Interviewer: The target is an HMA domain-containing protein from Bacteroidota: MKRLILIMLICITNLAFGQINNKKIETVKIQTSAICDMCEDLIVQQNLAFEKGVRYAEMDLKTGVLTVNYRKDKTSVSHLRSLISSLGYRADSVKADSLAYENLHFCCKKPFEDEK

The starting nanobody, numbered sequentially along its chain, is: QVQLQESGGGLVQAGGSLRLSCAASGRTFSDYNMGWFRQAPGKEREFVAAIFSISGGTKYVDSVKGRFTISRDNSKNTVYLEMNSLKPEDTAVYYCGAKEPVYRYSEWLNAADYWGQGTQVTVSS

A model of the two together, with the target as the first chain:
């Protein structure tokens, strides 16, 4: 009787703590319109690296796909998409902010502008 | 490997100015994002300013915007922090930090790959 109650209490507490920890962290892939290392620098190095809850981020410049590992209690995919849009890039179905796009470095719009 | 050495700290009256320097030795200084951090007694180290290697962009904590300017000179392997209109609350040990542009863990605010030893800045009222 006493052993079964103690085992149940230990199991219940471990399950609750384990599930909470496991559900706080997620990884998402976001399709962006990024095409050059200036884009990665703006999105990842200047912004995501300072975003509360983002644990790491990596941009694949061949595809524009951004991988973000984040804490769900600190931020969300919806917030991440909005942030990327505010920087002038498409993020999945969220369109780029038009003004921010126009202010992007030429390699993000016209890779060969001012070449020569 | 990068070794960092800060200089230019000292005692200054409120409203005064200082220019901190961080000399880097080792390979590929121009490849690193560079930052300044500060730690007041009994407080956690906090981010002050960063300059990014690819774009040359800058970022500042709100409390120093308009007063502090970060810059770098790749030919001298040196990053600078020009501090104007200094206030007593700017009193801290100032650290130079270097980070490779590969972002792996946690907020940049405390995540440099290399640190200097620090330089004391004291602002008297």
């Amino acid at each position: 009787m006493k052993r079964l109650i103690l085992i149940m209490l230990i199991c219940i507490t471990n399950l609750a703590f384990g599930q909470i920890n496991n559900k706080k962290i997620e990884t998402v892939k976001i399709q962006t319109s990024a095409i050059c290392d200036m884009c990665e620098d703006l999105i990842v190095q200047q912004n995501l690296a300072f975003e509360k809850g983002v644990r790491y981020a990596e941009m694949d410049l061949k595809t524009g796909v951004l991988t973000v590992n984040y804490r769900k209690d600190k931020t969300s995919v919806s917030h991440l998409r909005s942030l990327i849009s505010s920087l002038g890039y498409r993020a999945d179905s969220v369109k780029a902010d038009s003004l921010a796009y126009e202010n992007l470095h030429f390699c993000c719009k016209k890779p060969f502008e001012d070449e020569k | 490997q990068v070794q960092l050495q800060e200089s230019g700290g000292g005692l200054v009256q409120a409203g005064g100015s200082l220019r901190l320097s961080c000399a880097a030795s080792g390979r590929t200084f121009s490849d690193y994002n560079m930052g300044w951090f500060r730690q007041a007694p009994g407080k956690e180290r906090e981010f002050v300013a960063a300059i990014f290697s690819i774009s040359g962009g800058t970022k500042y904590v709100d409390s120093v915007k308009g007063r502090f300017t970060i810059s770098r000179d790749n030919s001298k392997n040196t990053v600078y922090l020009e501090m104007n209109s200094l206030k007593p609350e700017d009193t801290a040990v100032y650290y130079c930090g270097a980070k490779e542009p590969v972002y792996r863990y946690s907020e940049w605010l405390n995540a440099a790959d290399y640190w200097g030893q620090g330089t004391q800045v004291t602002v008297s009222s």

Designer: Every structure and every effect on binding here comes from a prediction, not a measurement.

Interviewer: The first round puts phenylalanine in place of Tyr103, a CDR3 residue that grazes the target's Gln45, Tyr56 and Ala57. What happens?

Designer: Computed binding holds level, so the tyrosine stays. The new ring also makes only glancing contacts, suggesting the hydroxyl contributes little.

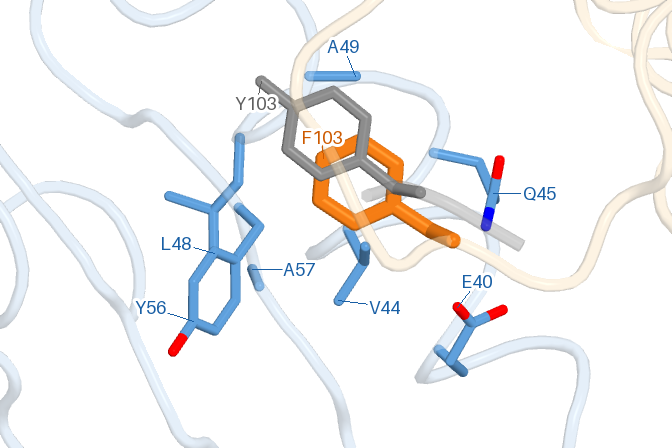
Phenylalanine in place of Tyr103 near the target's Gln45, Tyr56 and Ala57, with the old side chain gray, the new orange and target residues blue. Throughout, dashed lines are the polar contacts of just the one model drawn; the text counts only contacts that most of the models share.

Interviewer: And threonine in place of that same lightly touching Tyr103?

Designer: Again computed binding hardly moves, and tyrosine remains. Threonine skims the target's Glu40 and Ala57 through Met59. Even the ring seems dispensable in this design.

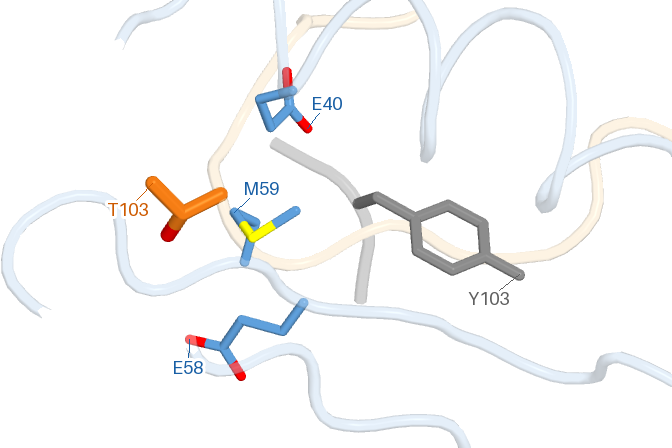
Threonine in place of Tyr103 near the target's Glu40, Glu58 and Met59, with the old binder laid onto the new pose.

Interviewer: Suppose threonine in place of Tyr103 comes with asparagine in place of Ile54, which packs from CDR2 against the target's Asp37, Met38 and Asp41.

Designer: Computed binding goes down sharply, with no reliable placement of the nanobody. Since threonine alone is tolerated, asparagine is the likely cause: a small polar group probably cannot replace the hydrophobic contact with the target's Met38.

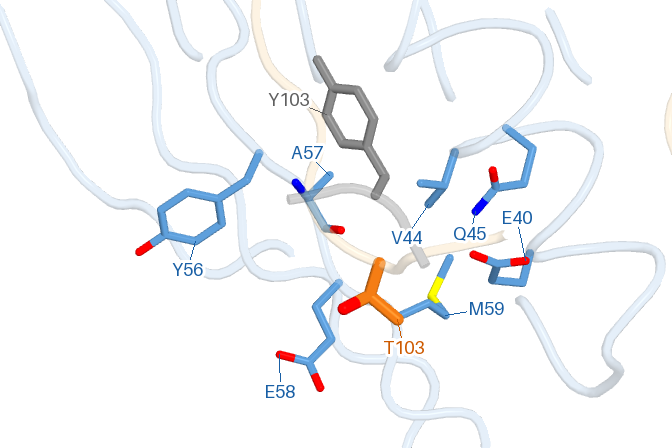
Threonine in place of Tyr103, laid onto the earlier pose near the target's Gln45, Tyr56 and Ala57.

Interviewer: Next come leucine in place of Phe52 and lysine in place of Ser106. Phe52, in CDR2, rests against the target's Gln45, Gln46 and Phe50, while Ser106 shares a backbone hydrogen bond with the target's Arg55.

Designer: The pair sends computed binding far down and leaves the pose uncertain. Lost aromatic packing could explain it, as could a positive charge near the target's Arg55.

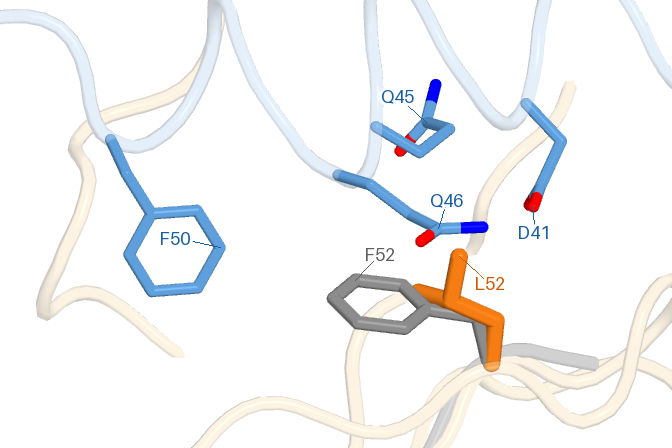
Leucine in place of Phe52, laid onto the earlier pose beside the target's Gln45, Gln46 and Phe50.

Interviewer: What about arginine in place of both Pro101 and Glu107 in CDR3? The proline's backbone hydrogen-bonds to the target's Gln45, and the glutamate brushes its Ala49 and Val54.

Designer: Computed binding goes up, making this the best design so far. Arg101 forms a salt bridge with the target's Glu40, and Arg107 lies loosely along its Glu51 to Arg55 stretch. The binder's Tyr105 gains a backbone hydrogen bond with the target's Ala57, while Ser106 loses its own. Added positive charge plausibly suits this glutamate-bearing surface, though neither change can be credited separately.

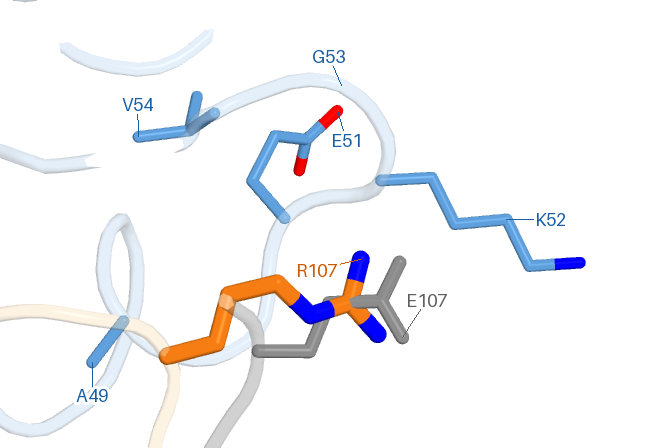
Arginine in place of Glu107 near the target's Ala49, Glu51, Lys52 and Val54.

Interviewer: With both arginines carried forward, how does valine fare in place of Phe52, the ring against the target's Gln45, Gln46 and Phe50?

Designer: Computed binding goes down steeply, and no trustworthy pose emerges. Valine is probably too small to cover the glutamines and reach the target's ring.

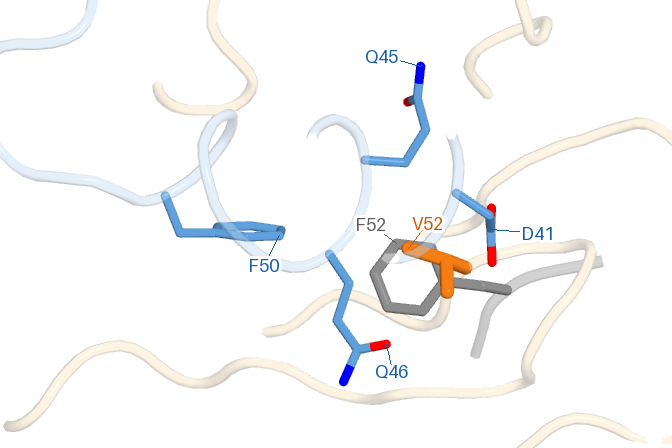
Valine in place of Phe52 beside the target's Gln45, Gln46 and Phe50.

Interviewer: Now take arginine in place of Ser55 and tryptophan in place of Tyr105. Ser55, in CDR2, touches the target's Met38 and hydrogen-bonds to its Asp41 and Gln46. Tyr105 packs against the target's Val44 and Gln45, hydrogen-bonding to Gln45 and the Ala57 backbone.

Designer: Down goes computed binding, and the placement is doubtful. Both replacements are bulkier, so either might crowd a close-fitting site.

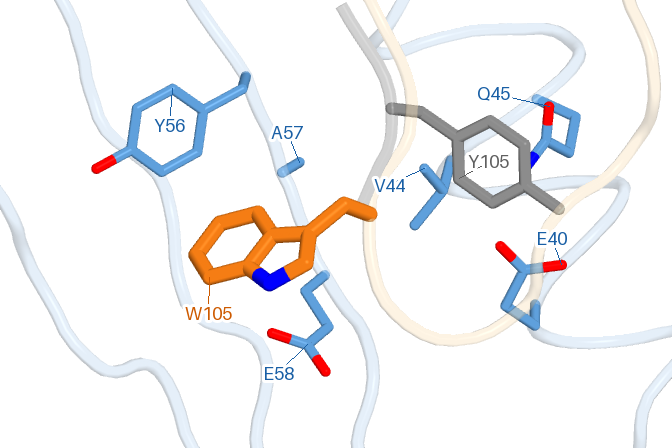
Tryptophan in place of Tyr105 near the target's Val44, Gln45 and Ala57.

Interviewer: Another round has valine in place of Ser55, valine in place of Arg104 and methionine in place of Tyr105. Besides the contacts just described, Arg104 packs against and hydrogen-bonds to the target's Tyr56.

Designer: There is a large drop in computed binding, with no dependable pose. Three hydrogen-bonding side chains become nonpolar together, which may be the trouble, but their shares are unknown.

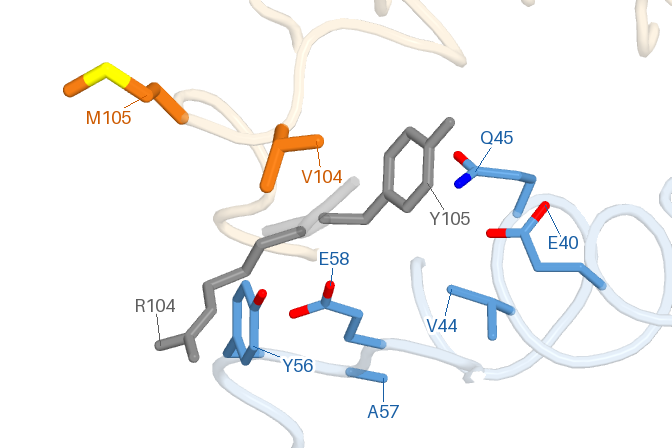
Valine in place of Arg104 and methionine in place of Tyr105 near the target's Val44, Gln45 and Tyr56.

Interviewer: How about asparagine in place of Phe52, with isoleucine in place of both Ser55 and Tyr105? All three original residues contact the target's Gln45 or Gln46.

Designer: Computed binding goes down a long way, and the pose is unresolved. Removing two rings and the serine hydroxyl likely strips too much from around those glutamines.

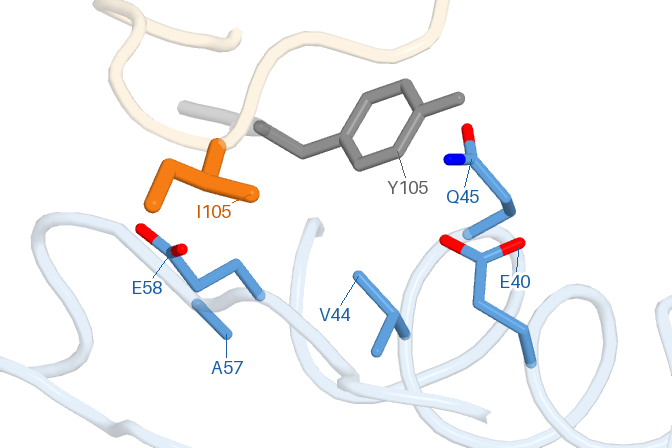
Isoleucine in place of Tyr105, laid onto the earlier pose near the target's Val44, Gln45 and Ala57.

Interviewer: What does glycine in place of Ser55 do alone, given the serine's bonds to the target's Asp41 and Gln46?

Designer: It takes computed binding down. Glycine keeps no lasting contact. The binder's Asn33 and Ile54 backbone pick up bonds to those two target residues, but its Phe52, Ile54 and Lys59 each lose a contact. The serine apparently helps seat CDR2.

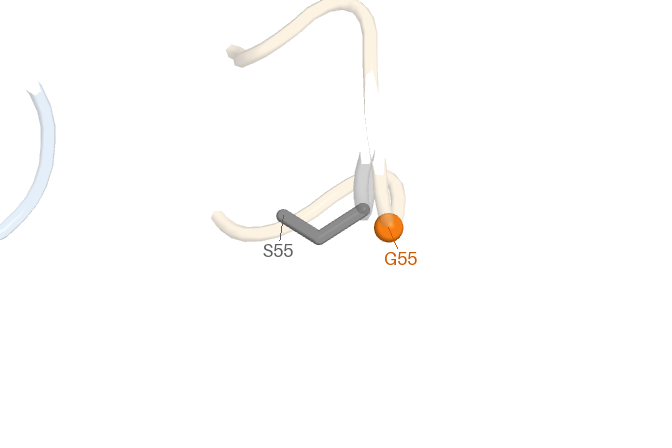
Glycine in place of Ser55, with the old binder laid onto the new pose and no target residue close enough to draw.

Interviewer: Consider leucine in place of Ile54, phenylalanine in place of Tyr103 and tyrosine in place of Ser106. Ile54 sits against the target's Asp37, Met38 and Asp41. Tyr103 now grazes the target's Ala57 and Glu58, and Ser106 its Ala49, Arg55 and Tyr56.

Designer: Up goes computed binding, and all three join the best design so far. Leu54 keeps the same partners, Phe103 still touches lightly, and Tyr106 packs against the target's Tyr56. That aromatic contact may help, but this round cannot apportion the gain.

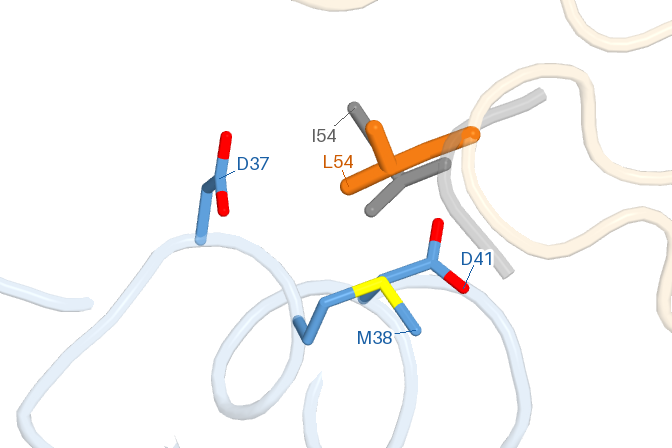
Leucine in place of Ile54 against the target's Asp37, Met38 and Asp41.

Interviewer: In this design, Ser55 still bonds to the target's Asp41 and Gln46. What follows from glycine in place of Ser55 here?

Designer: Computed binding goes down, heavily this time. Glycine only brushes the target's Met38, and a new bond from the binder's Val102 backbone to the target's Gln45 evidently cannot make up for the hydroxyl.

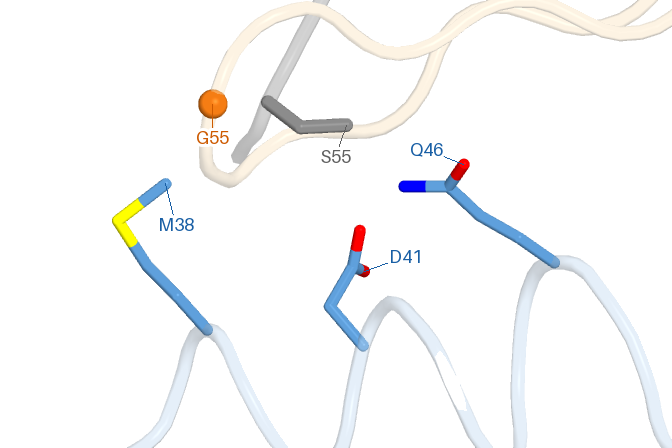
Glycine in place of Ser55 near the target's Met38, Asp41 and Gln46.

Interviewer: And glutamate in place of Leu109, a CDR3 residue without any stable target contact?

Designer: Computed binding is essentially unchanged, so leucine stays. Glutamate finds no partner either, as expected for a position outside the interface.

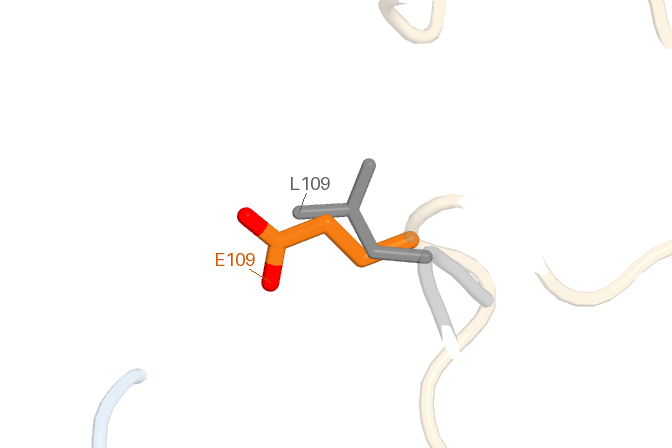
Glutamate in place of Leu109, with no target residue near enough to draw.

Interviewer: Then there is serine in place of Gly57, which lies in CDR2 and just touches the target's Gln46.

Designer: With that, computed binding goes up, and the serine enters the best design so far. It touches the same glutamine just as lightly, so the contacts don't explain the gain. Replacing a flexible glycine might steady the loop.

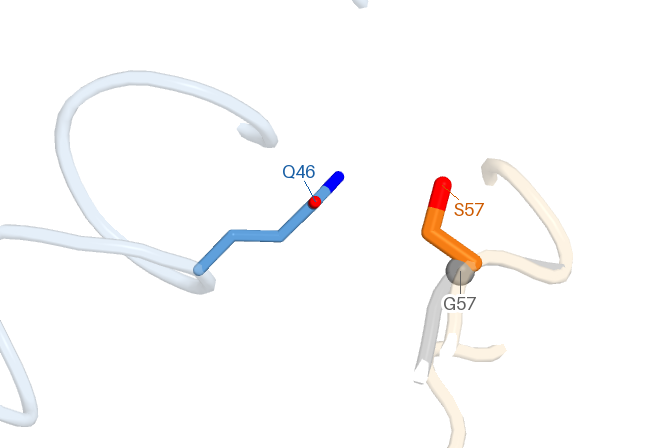
Serine in place of Gly57 near the target's Gln46.

Interviewer: What about isoleucine in place of Leu54, restoring the original residue against the target's Asp37, Met38 and Asp41?

Designer: Computed binding goes down, although the partners are identical. This isolates a preference for leucine, perhaps because branching farther from the backbone fits better against the target's Met38.

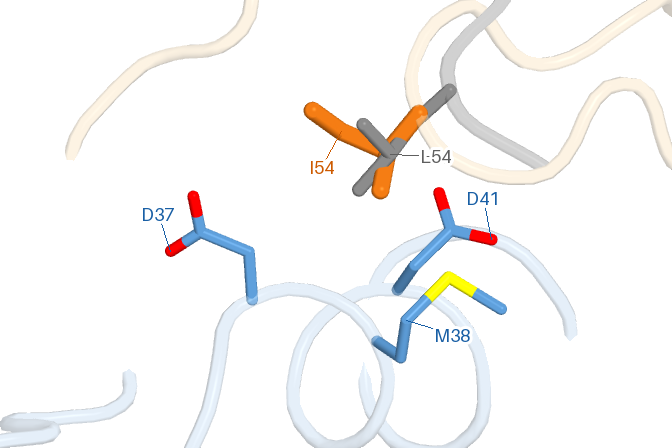
Isoleucine in place of Leu54 against the target's Asp37, Met38 and Asp41.

Interviewer: How does leucine in place of Phe52 do by itself, where the ring meets the target's Gln45, Gln46 and Phe50?

Designer: Computed binding goes down sharply, leaving no credible pose. As with valine, being hydrophobic is not enough; the site seems to need a broad, flat ring.

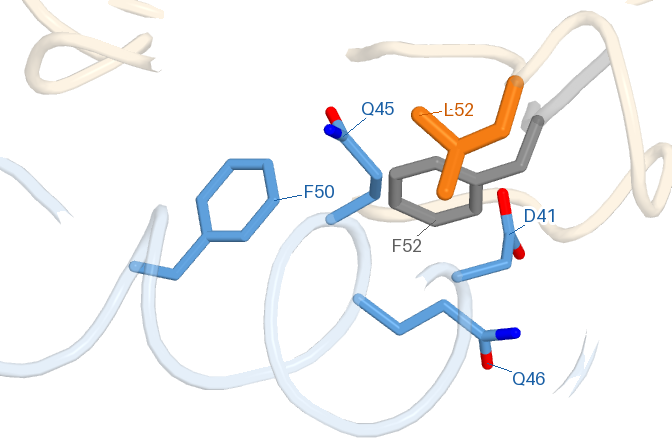
Leucine in place of Phe52 beside the target's Gln45, Gln46 and Phe50.

Interviewer: Take asparagine in place of Leu54, phenylalanine in place of Arg107 and tyrosine in place of Trp108. Leu54 covers the target's Met38, and Arg107 now hydrogen-bonds to the backbone of its Glu51 and Arg55. Trp108 packs against the target's Phe50 and shares a backbone bond with its Ala49.

Designer: A steep fall in computed binding follows, with the placement uncertain. Asparagine at 54 is suspect again, but losing the arginine or shrinking the tryptophan could also contribute.

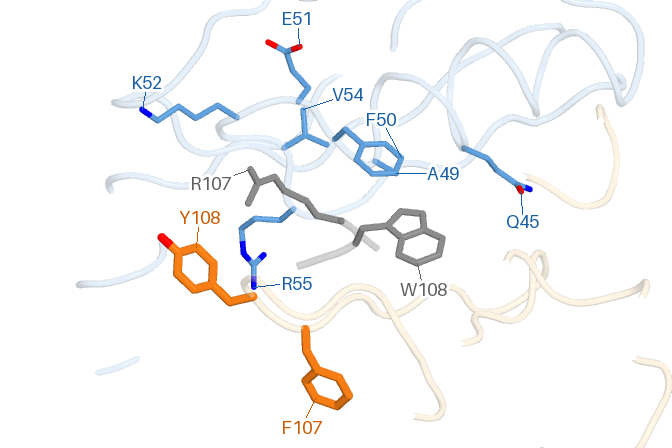
Phenylalanine in place of Arg107 and tyrosine in place of Trp108, laid onto the earlier pose near the target's Ala49, Phe50 and Glu51.

Interviewer: What of methionine in place of Phe52, tyrosine in place of Ser55 and tryptophan in place of Arg107? Phe52 and Ser55 both contact the target's Gln46, and Arg107 bonds to the target's backbone.

Designer: Computed binding goes far down. The pose shifts: Met52 retains the target's Gln45 and Phe50, Tyr55 reaches its Asp37 and Met38, and Trp107 lies against its Ala49 and Phe50. The binder's Ser57 gains a bond to the target's Gln46, but Leu54, Arg104 and Tyr105 each lose packing. The new side chains probably fit only by unseating their neighbors.

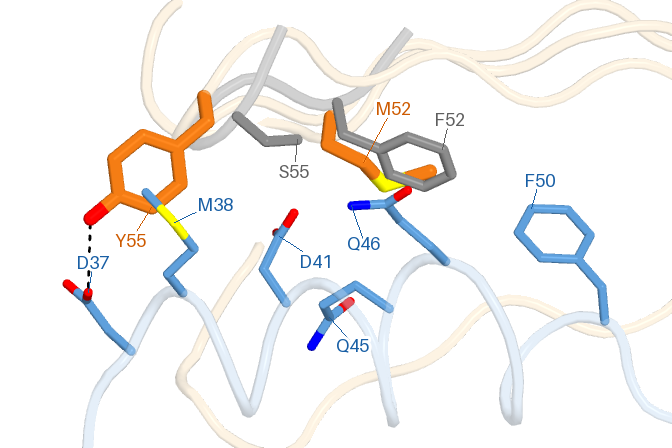
Methionine in place of Phe52 and tyrosine in place of Ser55 near the target's Asp37, Met38, Gln46 and Phe50.

Interviewer: Which design is best overall?

Designer: The one carrying Leu54, Ser57, Arg101, Phe103, Tyr106 and Arg107. Its computed binding is far above the start's, though the predicted interface is only moderately confident. Its sequence is: QVQLQESGGGLVQAGGSLRLSCAASGRTFSDYNMGWFRQAPGKEREFVAAIFSLSGSTKYVDSVKGRFTISRDNSKNTVYLEMNSLKPEDTAVYYCGAKERVFRYYRWLNAADYWGQGTQVTVSS

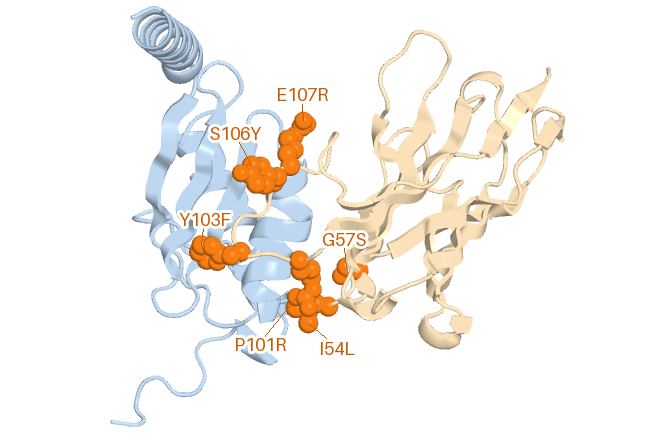
The final complex, with the target pale blue, the binder pale orange and the changed side chains as orange spheres.

Interviewer: What does this target want from a binder?

Designer: In CDR2, the predictions favor an aromatic Phe52 against the target's Gln45, Gln46 and Phe50, leucine at 54 against its Met38, and a small hydrogen-bonding Ser55 for its Asp41 and Gln46. They also prefer serine to glycine at 57.

In CDR3, they favor arginines at 101 and 107, tested as a pair, although Arg101 ends up packing against the target's Gln45 without its salt bridge. The binder's Arg104 forms a salt bridge with the target's Glu58, Phe103 packs against its Glu58 and Met59, Tyr105 against its Val44 and Gln45, and Tyr106 against its Tyr56. The binder's Trp108, Phe47 and Lys59 surround the target's Phe50. Those roles rest on modelled contacts more than on isolated changes.

Binder position 109 appears tolerant, as does 103 in the starting design. The predictions argue against losing the ring at 52, putting asparagine at 54, or trading Ser55 for glycine, and probably for anything bulky.